Substitutions in a nanobody against thioredoxin 1

The target, thioredoxin 1: MAGTLKHVTDDSFEQDVLKNDKPVLVDFWAAWCGPCRQIAPSLEAIAAEYGDKIEIVKLNIDENPGTAAKYGVMSIPTLNVYQGGEVAKTIVGAKPKAAIVRDLEDFIAD

The starting nanobody: EVQLLESGGGEVQPGGSLRLSCAASGFTFSDYPMSWYRQAPGKQREWVSVILTSGSTHYAESVKGRFTISRDNAKNTLYLQMSSLRAEDTAVYYCARIDTHDGWVSPSSWGQGTLVTVKP

Predicted complex (target, then binder):
């Protein structure tokens, strides 16, 4: 299944992520990164289940190196949760869906 | 012991060219993706380019078409051919070995860097 998550860019990041009124999980990835591909289905599933609580977007670091540099992202995949314009949580590396959901508990719980 | 030694930096006029080299030792060079990063004064280190073990290459958008990464596995050497240099390319350039972990990839070993200065 082709991915359905929104892609953000260096140019759109402020509006789409920092000024978003929901928490936003940004997946920093690259095409050459095998583990980055491993978590893609889990992120699609989480977006489908919890999209009213948290938005999930992707940022390709090959095409958008400015944002990766700004936030010091060197290891990929890296998942940064932005809330109120600031990084509220960082998750590094591929994890099973259940582990990712557990890490996101503060943002998706009622 | 993993060692990476960059060379080839220097001063150049805008529009000029430089070729950077990175001599590698202490590991089986051909088994690892290799990458260039750079760090301008007052800025964080940013990715420039990577060459995979397959020979496939990838570039940051800001250098695409101007920089070419290559490797010579027989000489354990990584290269960066830089052309059409601009003032914003001024930085210390670092060679890095990319390690693949169970679940992520990251630069794990660095050289000391070589300074490239493009005169304004």
């Amino acid at each position: 299944m082709a991915g359905t998550l929104k892609h953000v860019t260096d140019d759109s990041f402020e509006q789409d992520v920092l000024k978003n009124d929901k928490p936003v999980l940004v997946d920093f990835w690259a095409a050459w990164c095998g583990p980055c591909r491993q978590i893609a289905p889990s992120l699609e599933a989480i977006a489908a289940e919890y999209g009213d609580k948290i938005e999930i977007v992707k940022l390709n670091i090959d095409e958008n190196p400015g944002t990766a540099a700004k936030y010091g992202v060197m290891s990929i995949p890296t998942l940064n949760v932005y809330q109120g314009g600031e990084v509220a949580k960082t998750i590094v590396g591929a994890k099973p869906k259940a582990a990712i959901v557990r890490d996101l508990e503060d943002f998706i719980a009622d | 012991e993993v060692q990476l030694l960059e060379s080839g930096g220097g001063e150049v006029q805008p529009g000029g060219s430089l070729r950077l080299s990175c001599a590698a030792s202490g590991f089986t060079f051909s088994d690892y993706p290799m990458s260039w990063y750079r760090q301008a004064p007052g800025k964080q280190r940013e990715w420039v380019s990577v060459i995979l073990t397959s020979g496939s290459t990838h570039y940051a958008e800001s250098v695409k078409g101007r920089f070419t990464i290559s490797r010579d596995n027989a000489k354990n050497t990584l290269y960066l051919q830089m052309s059409s240099l601009r003032a914003e390319d001024t930085a210390v350039y670092y060679c890095a070995r990319i390690d693949t972990h169970d679940g992520w990839v990251s630069p794990s070993s660095w050289g000391q860097g070589t300074l490239v200065t493009v005169k304004p």

The site lies mostly on target loops, around W32, D62, M74 to P77, and G93 and A94. From the binder's CDR2, V50 and H58 rest against target W32. In CDR3, G103 and V105 make backbone hydrogen bonds with target A94 and I76, while W104 and S106 meet target S75. Binder Y37, P107 and W110 gather at target M74, and binder W47 lies against target D62.

Numbering is sequential along each chain and follows no antibody scheme. All structures and binding changes are computed predictions rather than measurements.

1. The G103R variant is predicted to underperform the starting design, our first incumbent, by a wide margin. The glycine bonds to target A94 through its backbone, whereas the arginine variant has no reliable placement. Added bulk, positive charge or lost flexibility could each be responsible.

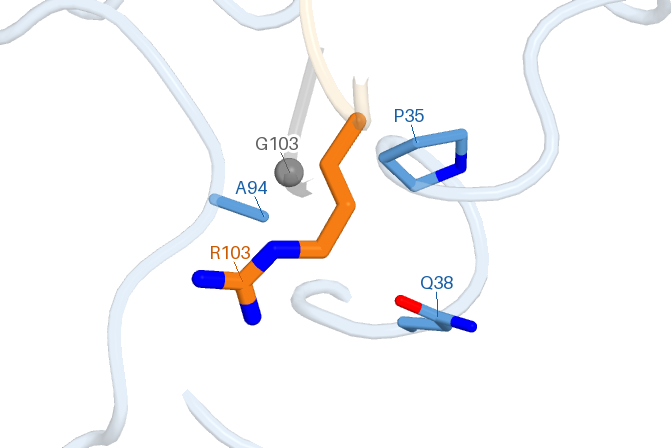
G103R beside target P35, Q38 and A94, with the old side chain gray, the new one orange and target residues blue. Each close-up shows one of several predicted models, with close polar atoms joined by dashes; only those that persist from model to model count as bonds in the text.

2. The V50E/S106K variant is expected to associate far less readily than the incumbent. Binder V50 and S106 lie against target W32 and S75, and with both replaced no convincing complex forms. Burying charge at these contacts is probably costly, though the two effects cannot be separated.

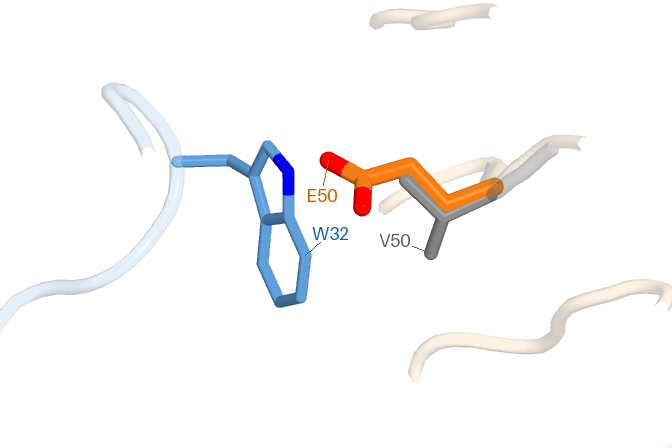
V50E beside target W32, with the variant overlaid on the incumbent's pose.

3. With L52T, the binder's predicted hold on the target is weaker. This CDR2 leucine has no consistent target partner, and the threonine variant's placement is uncertain, so the contacts leave the loss unexplained.

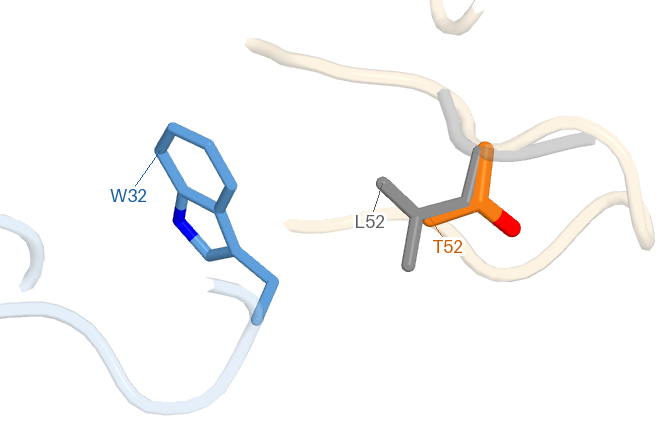
L52T near target W32, overlaid on the incumbent's pose.

4. The sequence containing W104M is modelled as binding far more loosely. The tryptophan spans target S75 and G93, and with methionine the binder finds no settled position. A broad, rigid ring plausibly bridges these two loops better than a thin, flexible chain.

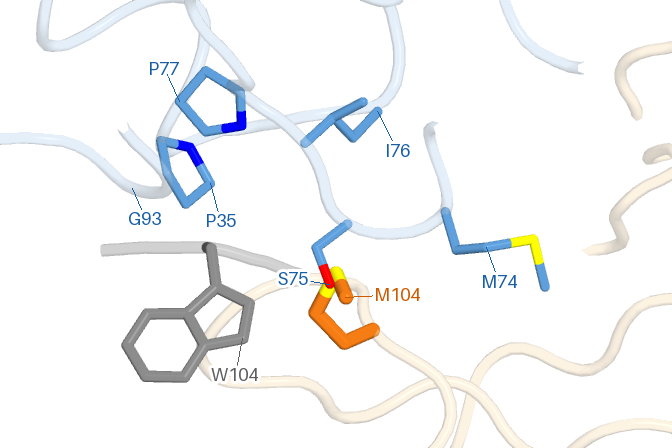
W104M among target P35, M74, S75, I76, P77 and G93, overlaid on the incumbent's pose.

5. For G103E, predicted affinity rises, and the variant becomes the incumbent. Glutamate keeps the backbone hydrogen bond to target A94, so that bond does not require glycine. The contrast with arginine suggests a preference for negative charge or a shorter side chain, although no salt bridge appears to explain the gain.

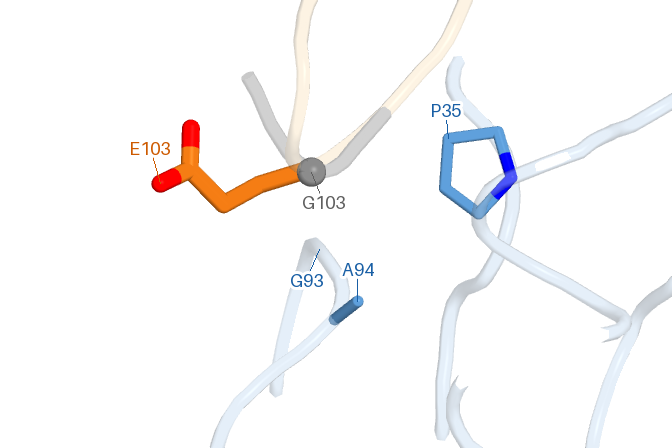
G103E beside target P35, G93 and A94.

6. The H58W/H101T variant is predicted to outperform the incumbent, and both substitutions are carried forward. Binder H58 meets only target W32, while the larger W58 reaches A31 as well. T101, like the histidine before it, just grazes target P35. Elsewhere, binder I98 replaces L52 against target W32, binder W104 regains target S75, and binder P107 and W110 ease away from target M74. The wider aromatic contact may explain the gain, but neither substitution is tested alone.

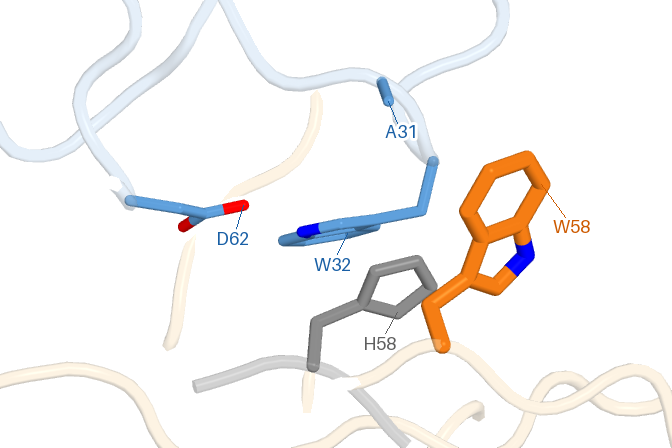
H58W beside target A31, W32 and D62.

7. The W58I/E103F variant is expected to associate far less readily. The incumbent's W58 covers target A31 and W32 and its E103 bonds to target A94, but the variant cannot be placed with confidence. Losing the ring at 58, trading an acid for a hydrophobe at 103, or both may be the cause.

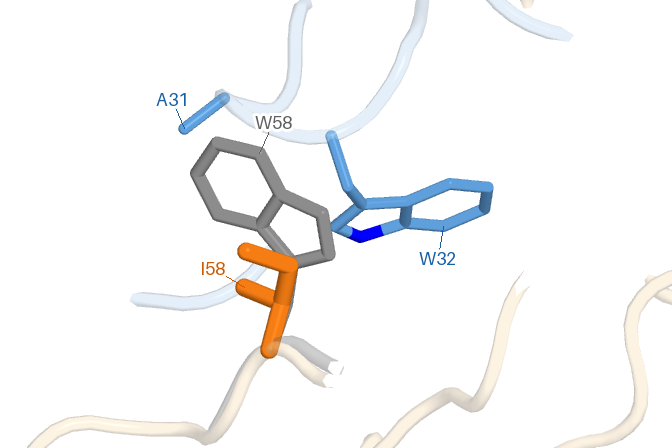
W58I beside target A31 and W32, overlaid on the incumbent's pose.

8. With S106Y, the modelled hold is much weaker. Tyrosine lies against target S75 as serine does, and binder W104 even picks up target G93. These contacts do not account for the drop, though the large ring may fit poorly so close to the target loop.

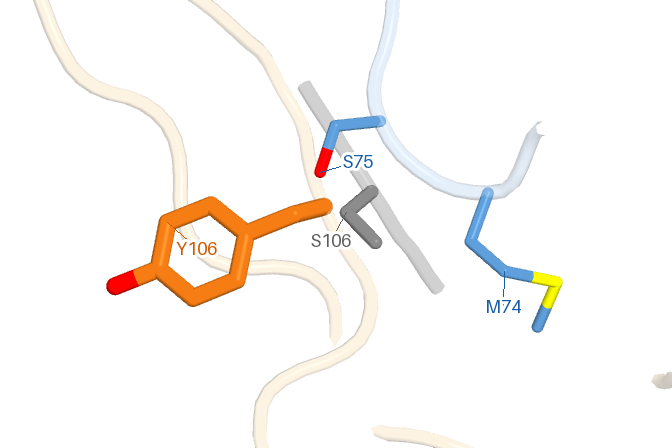
S106Y beside target M74 and S75.

9. The sequence containing D102V is predicted to bind far more loosely. Aspartate only brushes target P35 and Q38, yet the valine variant has no dependable docking position. Aspartate suits tight turns and β-branched valine often does not, so the effect may act through the shape of CDR3.

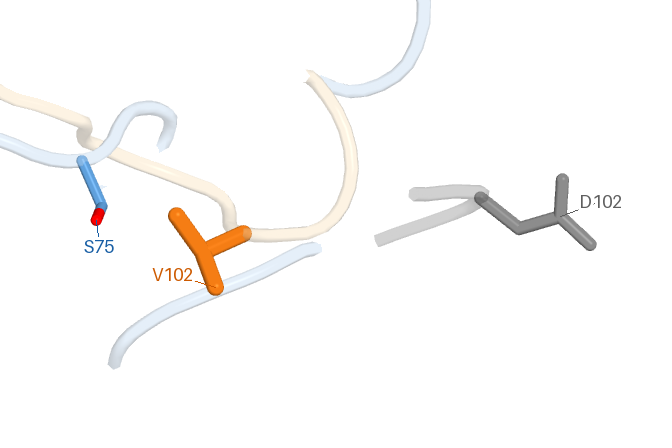
D102V near target S75, overlaid on the incumbent's pose.

10. For D102Y, computed affinity falls steeply. The faint contacts with target P35 and Q38 again give way to an uncertain complex. Two quite different hydrophobic side chains fare alike, which suggests that extra packing surface is of little use here.

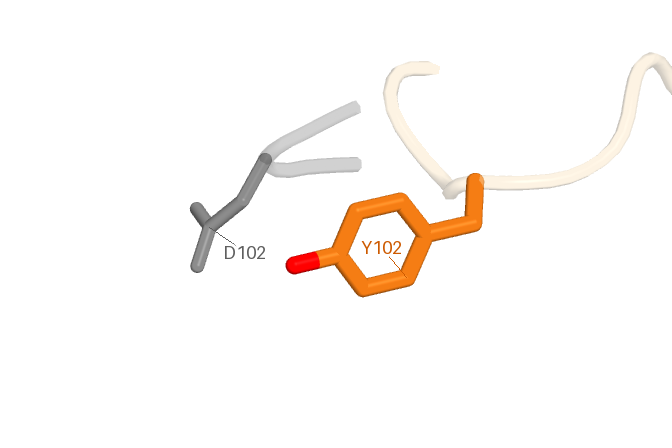
D102Y overlaid on the incumbent's pose, with no target residue close enough to draw.

11. The T101I/E103F variant is predicted to underperform the incumbent severely. The incumbent's T101 skims target P35 and its E103 bonds to target A94, while the variant has no clear binding arrangement. Suspicion falls on E103F, shared with round 7, but neither round isolates it.

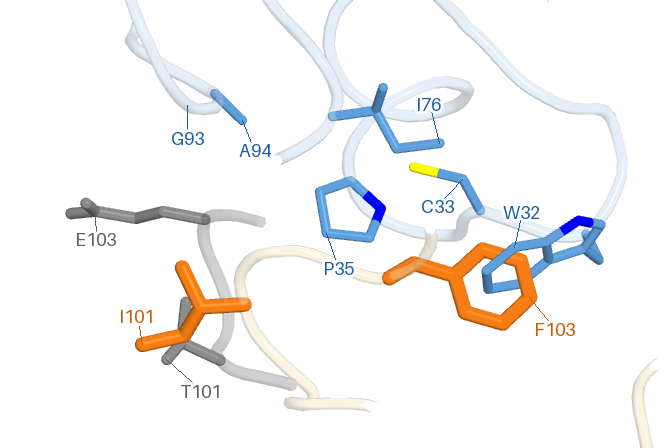
T101I/E103F among target W32, C33, P35, I76, G93 and A94, overlaid on the incumbent's pose.

12. The S106G variant is expected to associate less readily. Serine sits against target S75, whereas glycine scarcely reaches M74 or S75. Binder W47 and I98 lose target W32 and binder W104 loses S75, although binder L52 gains W32 and binder Y37 and P107 gain M74. Taken with S106Y, this suggests that a small side chain seats the loop better than a large one or none.

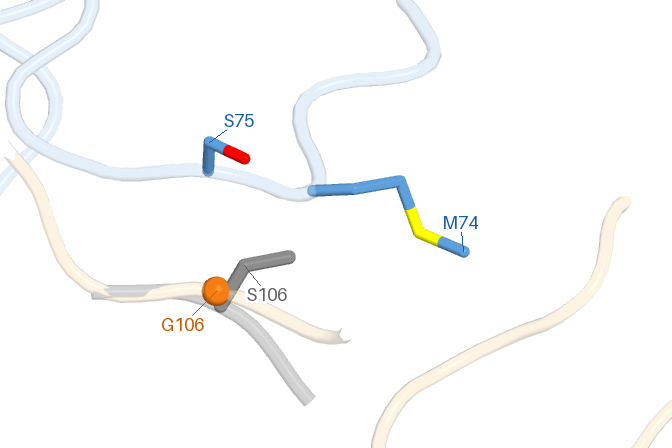
S106G beside target M74 and S75.

13. With I98Y/V105Y, the predicted hold is much weaker. Binder V105 nestles among target W32, C33 and I76 and bonds to the I76 backbone. The variant docks differently: Y105 contacts target A31 and W32 and makes its backbone bond with A31. Y98 keeps isoleucine's contact with target W32 and adds a hydrogen bond to that residue's backbone. The added bulk probably displaces CDR3, and the new bonds do not appear to compensate.

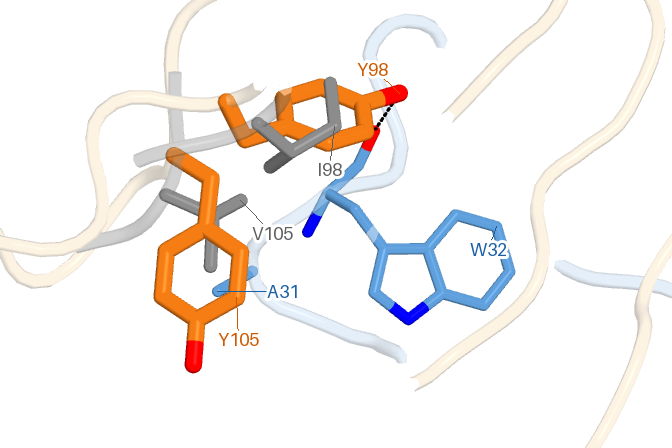
I98Y/V105Y beside target A31 and W32, with the earlier binder overlaid on the new pose.

14. The sequence containing P107V is predicted to bind far more tightly and becomes the incumbent. Both proline and valine make only glancing contact with target M74, so direct packing does not explain the gain. Removing the proline ring frees the backbone and restores an amide NH, which may help neighbouring CDR3 residues settle against the target.

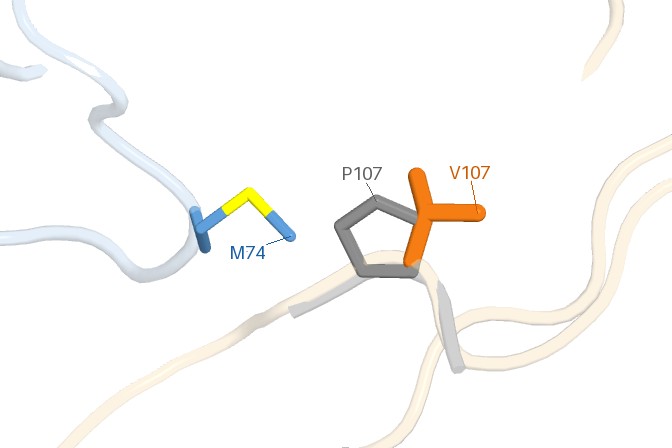
P107V beside target M74.

15. For D102P, computed affinity stays about level, and the incumbent keeps D102. Proline touches target P35 and Q38 as lightly as aspartate does. The charge therefore seems dispensable in this background, and a shared aptitude for turns could distinguish these two residues from valine and tyrosine.

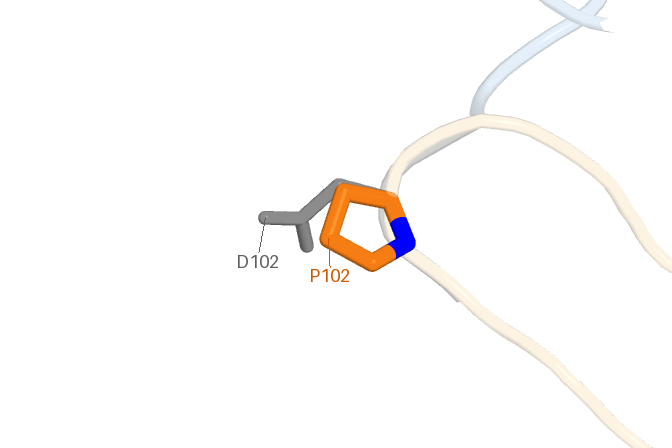
D102P, with no target residue close enough to draw.

16. The V105N variant is predicted to underperform the incumbent by a large margin. Valine contacts target W32, C33 and I76 while bonding to the I76 backbone, and with asparagine no trustworthy complex emerges. The two are similar in size, so the likely cost is placing a polar amide on a nonpolar patch.

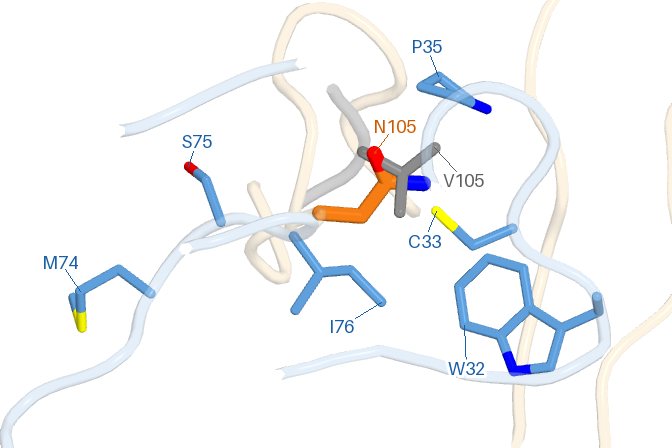
V105N among target W32, C33, P35, M74, S75 and I76, overlaid on the incumbent's pose.

The best design carries H58W/H101T/G103E/P107V and is predicted to bind far better than the start: EVQLLESGGGEVQPGGSLRLSCAASGFTFSDYPMSWYRQAPGKQREWVSVILTSGSTWYAESVKGRFTISRDNAKNTLYLQMSSLRAEDTAVYYCARIDTTDEWVSVSSWGQGTLVTVKP

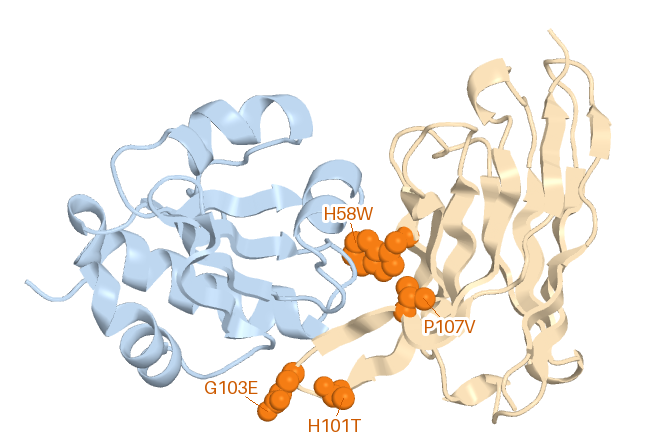
The whole final complex, with the target pale blue, the binder pale orange and the side chains changed by H58W/H101T/G103E/P107V as orange spheres.

The predictions favor a binder that surrounds target W32 with nonpolar side chains, here W47, V50, W58, I98 and V105. They also favor a CDR3 fastened to the target's backbone by hydrogen bonds, from E103 to A94, V105 to I76 and S106 to M74. Along that stretch, the preferred residues are glutamate at 103, a broad aromatic at 104, a compact hydrophobe at 105, a small serine at 106, and valine over proline at 107. Position 102 hardly meets the target but appears to need a residue suited to turns.

The predictions argue against arginine at 103, methionine at 104, a polar amide at 105, tyrosine or glycine at 106, valine or tyrosine at 102, and threonine at 52. Charges at 50 and 106, tyrosines at 98 and 105, and phenylalanine at 103 also look unfavorable, though that evidence comes only from paired substitutions.